# Nanobody substitutions against an HPr domain-containing protein

The target was an HPr domain-containing protein from Actinomycetes, possibly a single domain of it.

Target sequence: MTHTYTHTVVVTDPVGLHARPIGQIVSLVKAEGVEVTLRRPGGPDVSAASALRLLAMKVKTGEEIAVVVEALDSETATRVALEIDSYINQG

Starting nanobody sequence: QLQLVESGGGLVQAGGSLRLSCTASGSTRLMGWFRQGPGKEREFVAVIISGSGITYYVDSVKGRFTISRDNAKNTLYLQMNSLKSEDTAVYYCAAISKSESPGKFYWGKGTRVTVSS

The predicted pose of the binder on its target:
């Protein structure tokens, strides 16, 4: 049985969700081998394993997005979600 | 490589307060607290994102616990008020190094908090 954790992130980076944090997210997702999707309200689920699809979301500063992580245990799901938050809002 | 040293645990009566501290040996992307109660999995308690300063809490501690950070001392705090027996756990400091991408959580050895009725 897997655990799913949904973490809501408000994007504070003045450039929005751009290539640098997206690259870090993709690298983390591949290294962890877990299923991660990003979702803006009312939008489709976008796999966080694809930099091109994440860039195509064109998420802007101030938008709220959901980071949905599916992992074998709840600690891993939480950790990966928080790491992704930290890349998105690395200051 | 990132080292975390926590302190502040102890025995306290229900309704009381404790403050936990955690000092990091280097710059962090985030710092936070997890806890593991008797017979339970380790669970998220609170986190502060180093760049943005944004904080998150598990619902069961909202309004009672406050996470904060002294950037000059590279030290994370958890102020725990209105403690309940359910808060009894080993509290672990966790952090991600700013210099690593992809990162990983570094963990302290934990500090025990016991809340007696």
């Amino acid at each position: 049985m897997t655990h799913t954790y949904t973490h809501t992130v408000v994007v504070t980076d003045p450039v929005g969700l751009h290539a640098r944090p997206i690259g870090q997210i993709v690298s983390l997702v591949k290294a962890e081998g877990v299923e991660v999707t990003l979702r803006r309200p009312g939008g489709p689920d976008v796999s966080a394993a694809s930099a091109l699809r994440l860039l195509a979301m064109k998420v802007k500063t101030g938008e709220e997005i959901a980071v949905v992580v599916e992992a074998l245990d709840s600690e891993t799901a939480t950790r990966v979600a928080l790491e992704i938050d930290s890349y998105i809002n690395q200051g | 490589q990132l080292q975390l040293v926590e302190s502040g645990g102890g025995l306290v009566q229900a309704g009381g307060s404790l403050r936990l501290s955690c000092t990091a040996s280097g710059s962090t992307r985030l710092m936070g607290w997890f806890r593991q109660g008797p017979g339970k999995e380790r669970e998220f308690v609170a986190v502060i994102i180093s760049g943005s300063g944004i904080t998150y809490y598990v619902d069961s501690v909202k309004g009672r616990f406050t996470i904060s950070r002294d950037n000059a001392k590279n030290t994370l705090y958890l102020q725990m008020n209105s403690l309940k027996s359910e808060d009894t756990a080993v509290y672990y400091c966790a952090a991600i190094s700013k210099s690593e991408s992809p990162g990983k959580f570094y963990w302290g050895k934990g500090t025990r908090v016991t809340v007696s009725s």

All structures and changes in binding described here were predicted by computation, and none was measured.

## G51K+E100V

In the G51K+E100V design, the predicted interaction with the target was weakened. Binder Gly51 had only grazed target Asn89, Gln90 and Gly91, whereas lysine hydrogen-bonded to the Gly91 backbone. Valine lost the faint contact between binder Glu100 and target Tyr87. Some contacts formed elsewhere, but binder Ile49 came away from target Ser86. Neither substitution could be blamed separately, and the starting nanobody remained the baseline.

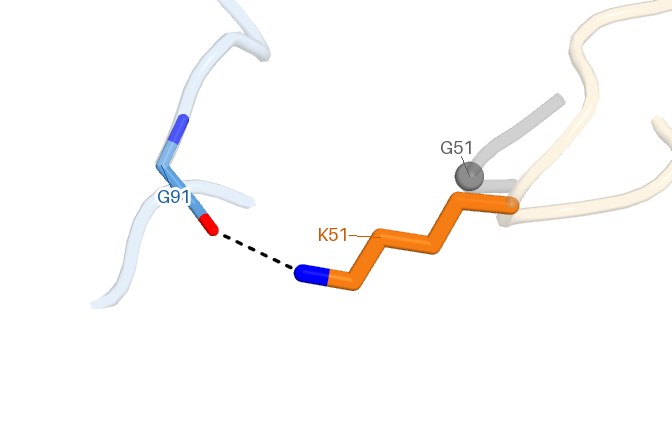
G51K near target Gly91, with the old binder laid onto the new pose, the old side chain gray, the new one orange and the target blue. Dashes in these pictures mark polar contacts in a single prediction; only those that persist from model to model count as bonds in the text.

## R29Q+S52G+S101N

For R29Q+S52G+S101N, predicted affinity stayed about level with the baseline. Binder Gln29 kept the arginine's packing on target Tyr87 and exchanged packing on Ser86 for a hydrogen bond. Binder position 52 lost its light touch on target Thr12 and Asn89, and position 101 shifted a marginal contact from target Tyr87 to Gln24. These modest polar exchanges may have balanced out, and none was kept.

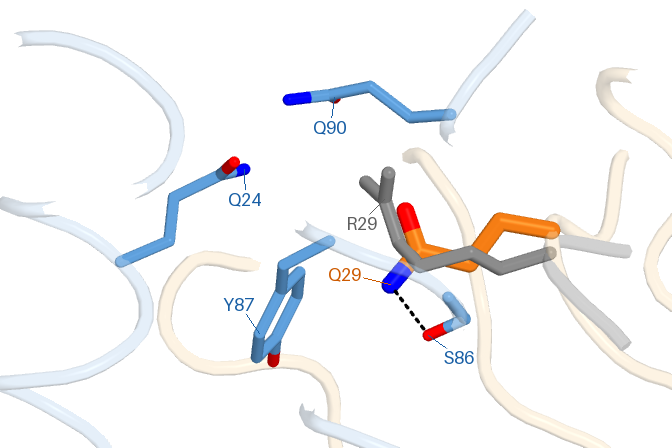
R29Q with target Gln24, Ser86, Tyr87 and Gln90.

## I96L

The I96L design's computed engagement with the target intensified. Binder Ile96 had rested against target Glu83, and leucine reached both Glu83 and Arg79, a helical turn apart. Leucine branches farther from the backbone than isoleucine, which may have fitted it better to the aliphatic stems of these charged residues. I96L became the baseline.

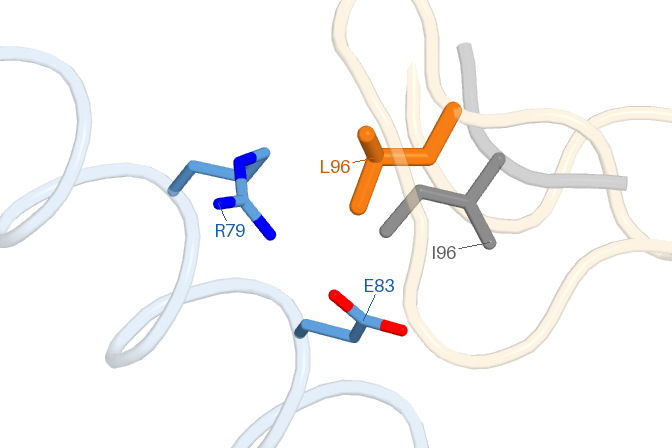
I96L with target Arg79 and Glu83.

## S52H+P102Y

With S52H+P102Y, the modelled interaction was greatly weakened. Binder Ser52 had lain against target Asn89, and binder Pro102 against target Leu28 and Ala31. The new design could not be placed reliably, so its contacts were unknown. The larger rings may have crowded these sites, or the loop may have needed proline's rigidity.

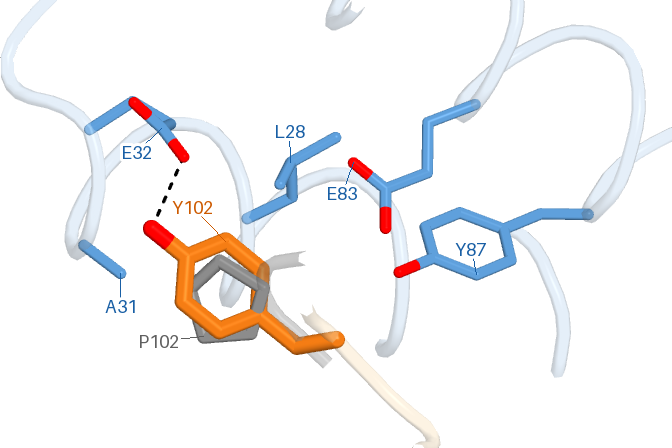
P102Y with target Leu28, Ala31, Glu32, Glu83 and Tyr87.

## G51D+P102W

For G51D+P102W, expected affinity fell far below the baseline, and no convincing complex emerged. Tryptophan put a bulky ring where binder Pro102 had met target Leu28 and Ala31. Aspartate added a charge where binder Gly51 had skimmed the end of the target chain. Either could have disrupted the fit.

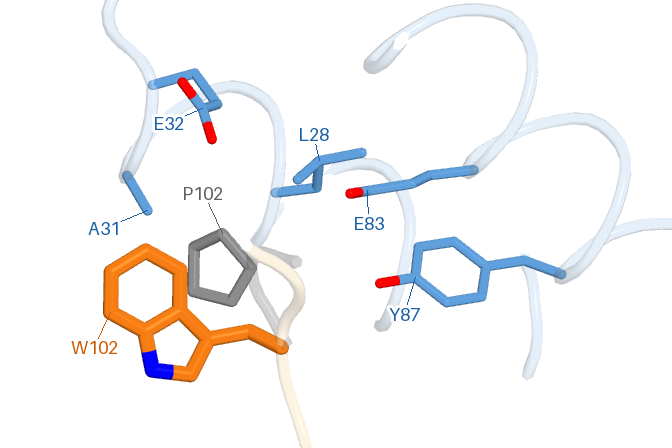
P102W with target Leu28, Ala31, Glu32, Glu83 and Tyr87.

## Y56L

The Y56L design's predicted engagement faded sharply. Binder Tyr56 had packed against target His7, on a strand, and Asp85, on a helix, while hydrogen-bonding to Asp85. Leucine offers neither a flat ring nor a hydroxyl, and this substitution alone left the nanobody without a dependable binding mode. Tyrosine therefore looked like an anchor, although the contributions of ring and hydroxyl were not separated.

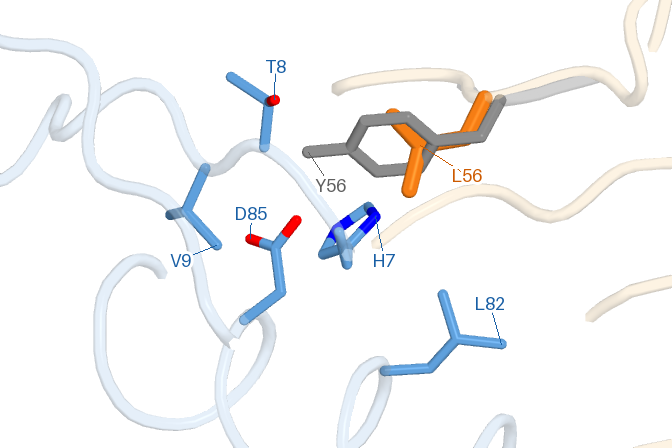
Y56L with target His7, Thr8, Val9, Leu82 and Asp85.

## I49L+L96I

In the I49L+L96I design, the computed interaction was weakened. Binder Leu49 kept the isoleucine's contacts with target Asp85 and Ser86 and added Gln90, while binder Ile54 settled against target Asn89. The restored Ile96 touched target Arg79 and Glu83, just as leucine had, so the contacts did not explain the loss. Undoing the favorable I96L was a plausible cause, and the baseline kept Ile49 and Leu96.

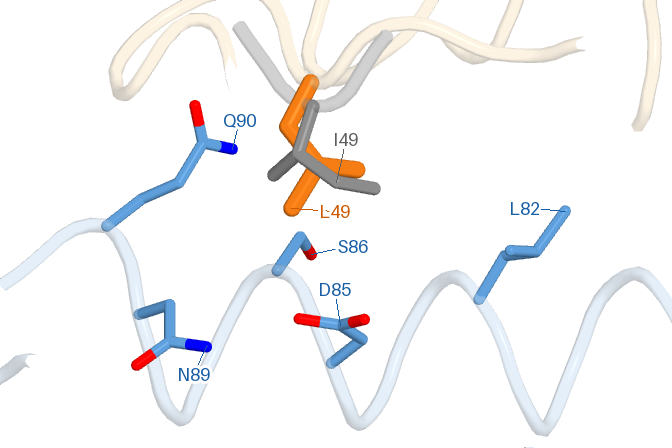
I49L with target Leu82, Asp85, Ser86, Asn89 and Gln90.

## E100Y

For E100Y, predicted affinity dropped relative to the baseline. Binder Glu100 had only brushed target Glu83 and Tyr87, and tyrosine found no lasting partner. So little contact was lost that the glutamate may have mattered indirectly, perhaps as a well-solvated residue supporting the loop's conformation.

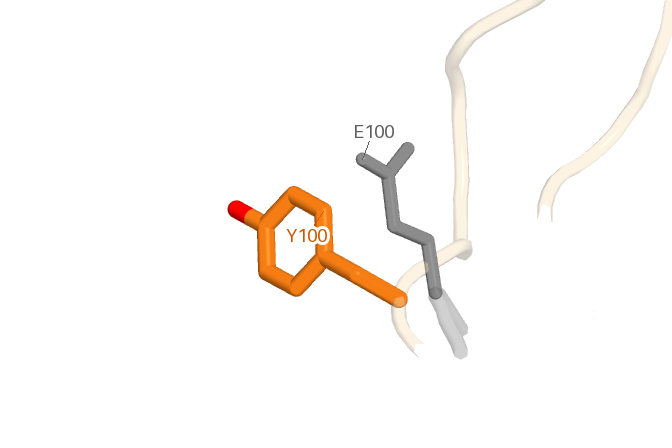
E100Y, with no target residue close enough to be drawn.

## L30W+G51T+G103E

Modelled engagement fell away steeply with L30W+G51T+G103E, which had no trustworthy placement on the target. Binder Leu30 had packed on target Leu82, and binder Gly51 had sat by the target's terminal residues. The backbone of binder Gly103 had hydrogen-bonded to target Arg79 and Glu83. All three substitutions added bulk, and the new glutamate risked repulsion from target Glu83, but their effects could not be separated.

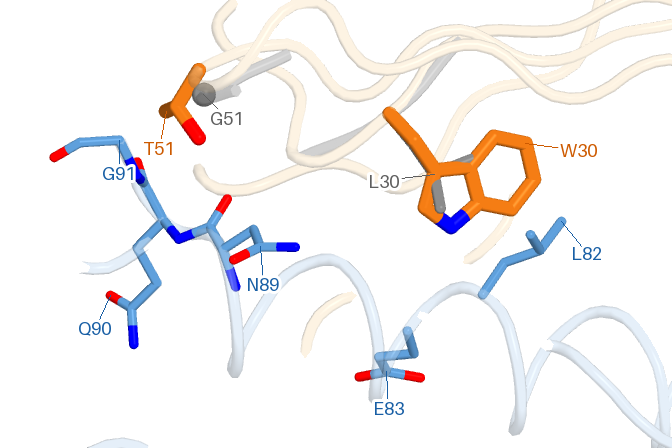
L30W and G51T laid onto the earlier design's pose, with target Leu82, Glu83, Asn89, Gln90 and Gly91.

## L96R+K104Y+F105Q

In the L96R+K104Y+F105Q design, the predicted interaction was much weaker, and the geometry of the complex became uncertain. Binder Leu96 and Phe105 had both leaned on target Arg79, which binder Lys104 only just reached. Replacing two hydrophobic side chains with polar ones, including a positive charge beside that arginine, may have undone this patch.

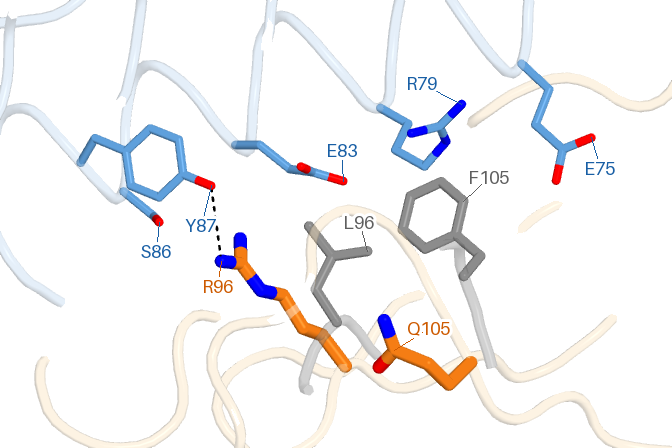
L96R and F105Q with target Glu75, Arg79, Glu83, Ser86 and Tyr87.

## L30R+S101Y

For L30R+S101Y, computed affinity fell a long way, and no reliable pose was found. In the baseline, binder Leu30 made a hydrophobic contact with target Leu82, and binder Ser101 hydrogen-bonded to target Tyr87. A charged arginine is a poor partner for leucine, and tyrosine may have been too large for the serine's place.

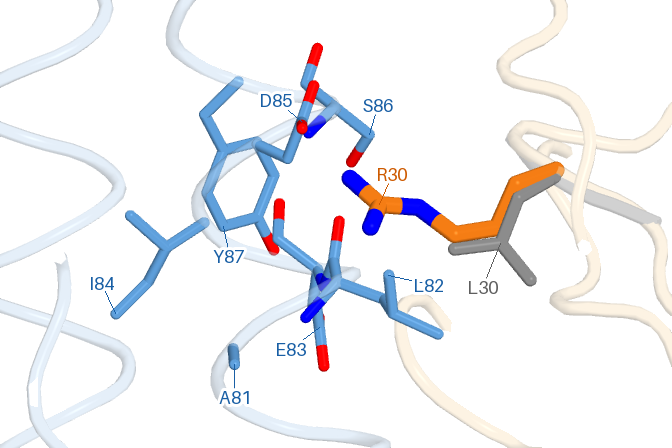
L30R laid onto the earlier design's pose, with target Ala81 through Tyr87.

## Y56K+P102A

The Y56K+P102A design's expected engagement faded severely, leaving no credible interface to inspect. Lysine removed the binder tyrosine that had bridged target His7 and Asp85, and alanine replaced the proline beside target Leu28 and Ala31. Lysine could in principle have paired with Asp85, but given Y56L, losing the tyrosine was probably damaging enough by itself.

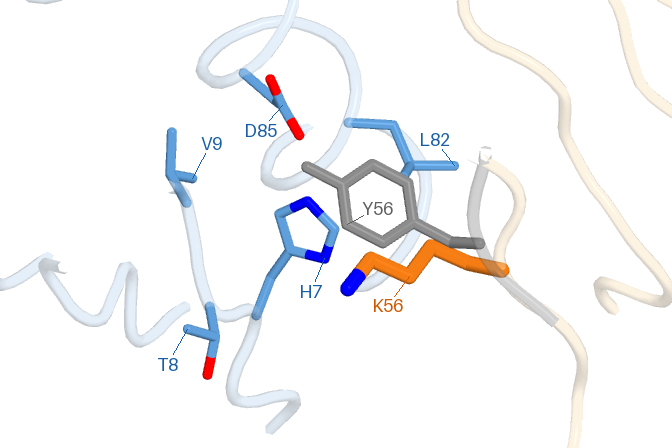
Y56K with target His7, Thr8, Val9, Leu82 and Asp85.

## G51Q+E100M

With G51Q+E100M, the modelled interaction was greatly weakened. Binder Gln51 packed on target Gln90, which glycine had scarcely reached, while Met100 lost the glutamate's glancing contacts with target Glu83 and Tyr87. Binder Leu96 also left target Arg79, and binder Ser101 lost its hydrogen bond to Tyr87. This suggested a disturbance of the loop around binder position 100, though either substitution could have caused it.

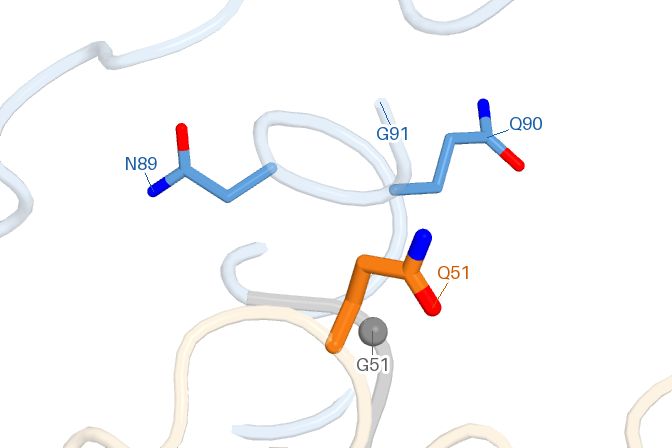
G51Q with target Asn89, Gln90 and Gly91.

## I54T+S97D+S101T

For I54T+S97D+S101T, predicted affinity rose above the baseline. Binder Thr54 gave up the isoleucine's slight contacts with target Val10, Thr12 and Asn89. Binder position 97 had no persistent target contact before or after, and Thr101 preserved the serine's hydrogen bond to target Tyr87. No new contact accounted for the gain, and no single substitution could be credited. All three joined I96L in the baseline.

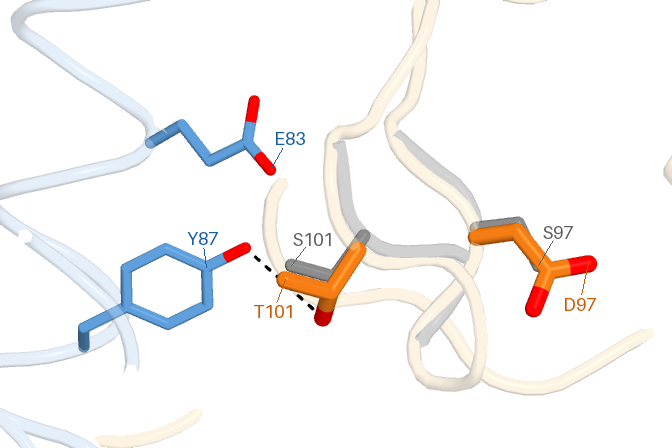
S101T and S97D with target Glu83 and Tyr87.

## R29T

The R29T design's computed engagement diminished. Binder Arg29 had lain against target Tyr87, whereas the shorter threonine hydrogen-bonded to Ser86. The binder gained packing on target Glu75 and Leu82, but its Leu96 left target Arg79, and its Gly103 lost backbone hydrogen bonds to Arg79 and Glu83. The new contacts apparently did not repay those losses.

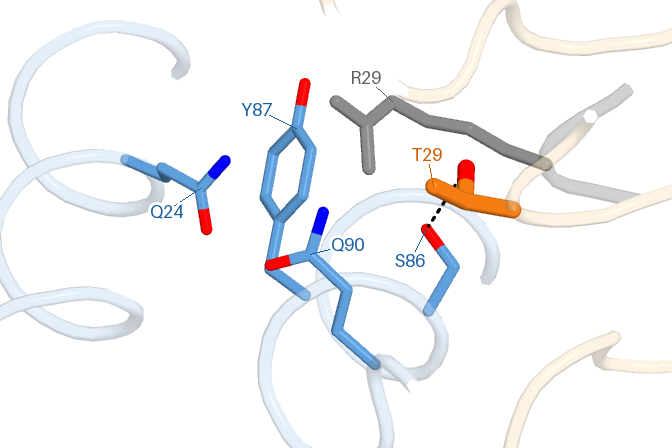
R29T with target Gln24, Ser86, Tyr87 and Gln90.

## R29L

In the R29L design, the predicted interaction was much weaker. Binder Leu29 packed on target Ser86 and made a backbone hydrogen bond with it, but the arginine's contact with target Tyr87 was gone. As with threonine, trading the aromatic ring for Ser86 seemed a poor exchange, and the baseline was unchanged.

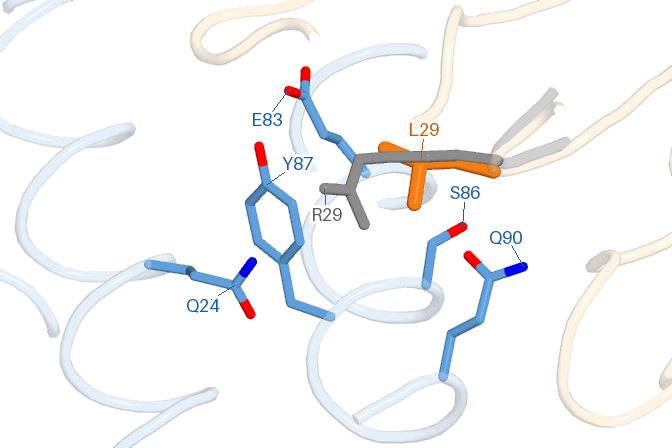
R29L with target Gln24, Glu83, Ser86, Tyr87 and Gln90.

## L30F+P102N

For L30F+P102N, expected affinity dropped far below the baseline, and the nanobody could not be positioned with confidence. Binder Leu30 had contacted target Leu82, and binder Pro102 had contacted target Ala31. Phenylalanine kept the hydrophobic character but may have been too bulky, while asparagine removed proline's backbone constraint. Either might have been responsible.

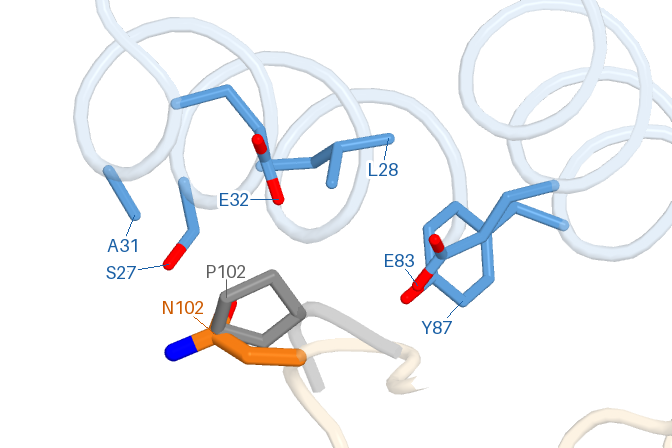
P102N laid onto the earlier design's pose, with target residues including Leu28, Ala31 and Tyr87.

## R29L+T101A

The R29L+T101A design's predicted engagement intensified. This time binder Leu29 retained the arginine's packing on target Tyr87, while Ala101 gave up the threonine's hydrogen bond to that residue and made no stable target contact. Binder Leu30 gained target Ser86, and binder Phe34 and Arg42 packed on target Glu75. Binder Leu96 and Gly103 lost their contacts with target Arg79, and Pro102 left target Ala31.

Only T101A distinguished this design from R29L alone, so the alanine turned a large predicted loss into a gain. The smaller side chain may have let Leu29 settle against the target's Tyr87, although T101A was never tried by itself. Both substitutions were kept.

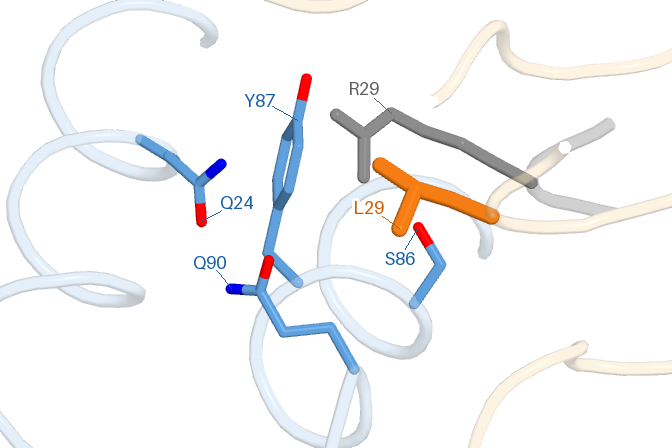
R29L in the R29L+T101A design, with target Gln24, Ser86, Tyr87 and Gln90.

## R29L+I54T+I96L+S97D+S101A

The best design overall carried R29L+I54T+I96L+S97D+S101A. It was predicted to bind far better than the starting nanobody, and its interface was modelled with confidence.

Final sequence: QLQLVESGGGLVQAGGSLRLSCTASGSTLLMGWFRQGPGKEREFVAVIISGSGTTYYVDSVKGRFTISRDNAKNTLYLQMNSLKSEDTAVYYCAALDKSEAPGKFYWGKGTRVTVSS

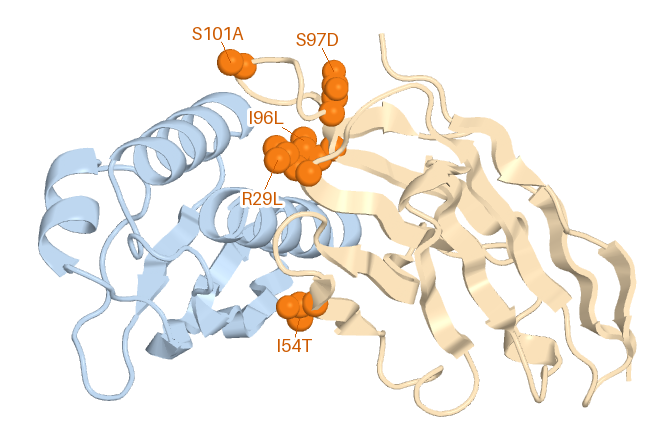
The final complex, with the target pale blue, the binder pale orange and the side chains that differ from the start as orange spheres.

## What the predictions favored

The predictions favored a largely hydrophobic binder surface along the target helix from Glu75 to Tyr87. In the middle, binder Leu30, Phe44 and Val47 gathered around target Leu82, and binder Ile49 covered target Asp85 and Ser86. Binder Leu96 met target Glu83 and Tyr87, and binder Phe105 lay on target Arg79 and Glu83. At one end, binder Arg42 formed a salt bridge with target Glu75, flanked by binder Phe34 and Trp107. At the other, binder Ser52 shared a backbone hydrogen bond with target Asn89. Several of these positions were never varied, so their importance rested on contacts alone.

The clearest preferences in the binder were tyrosine at 56, spanning target His7 and Asp85, and leucine over isoleucine at 96. Position 29 did best when it packed on target Tyr87, which leucine managed with alanine at 101 but not with threonine. Thr54 and Asp97 arrived in a favorable group without evident contacts of their own.

The predictions argued against replacing binder Tyr56 or exchanging Glu100 for a hydrophobic or aromatic residue. Every design that enlarged Leu30 or Gly51, or replaced Pro102, also fared worse, as did the one that made positions 96 and 105 polar. Those substitutions always came with others, so they were grounds for caution rather than separately established rules.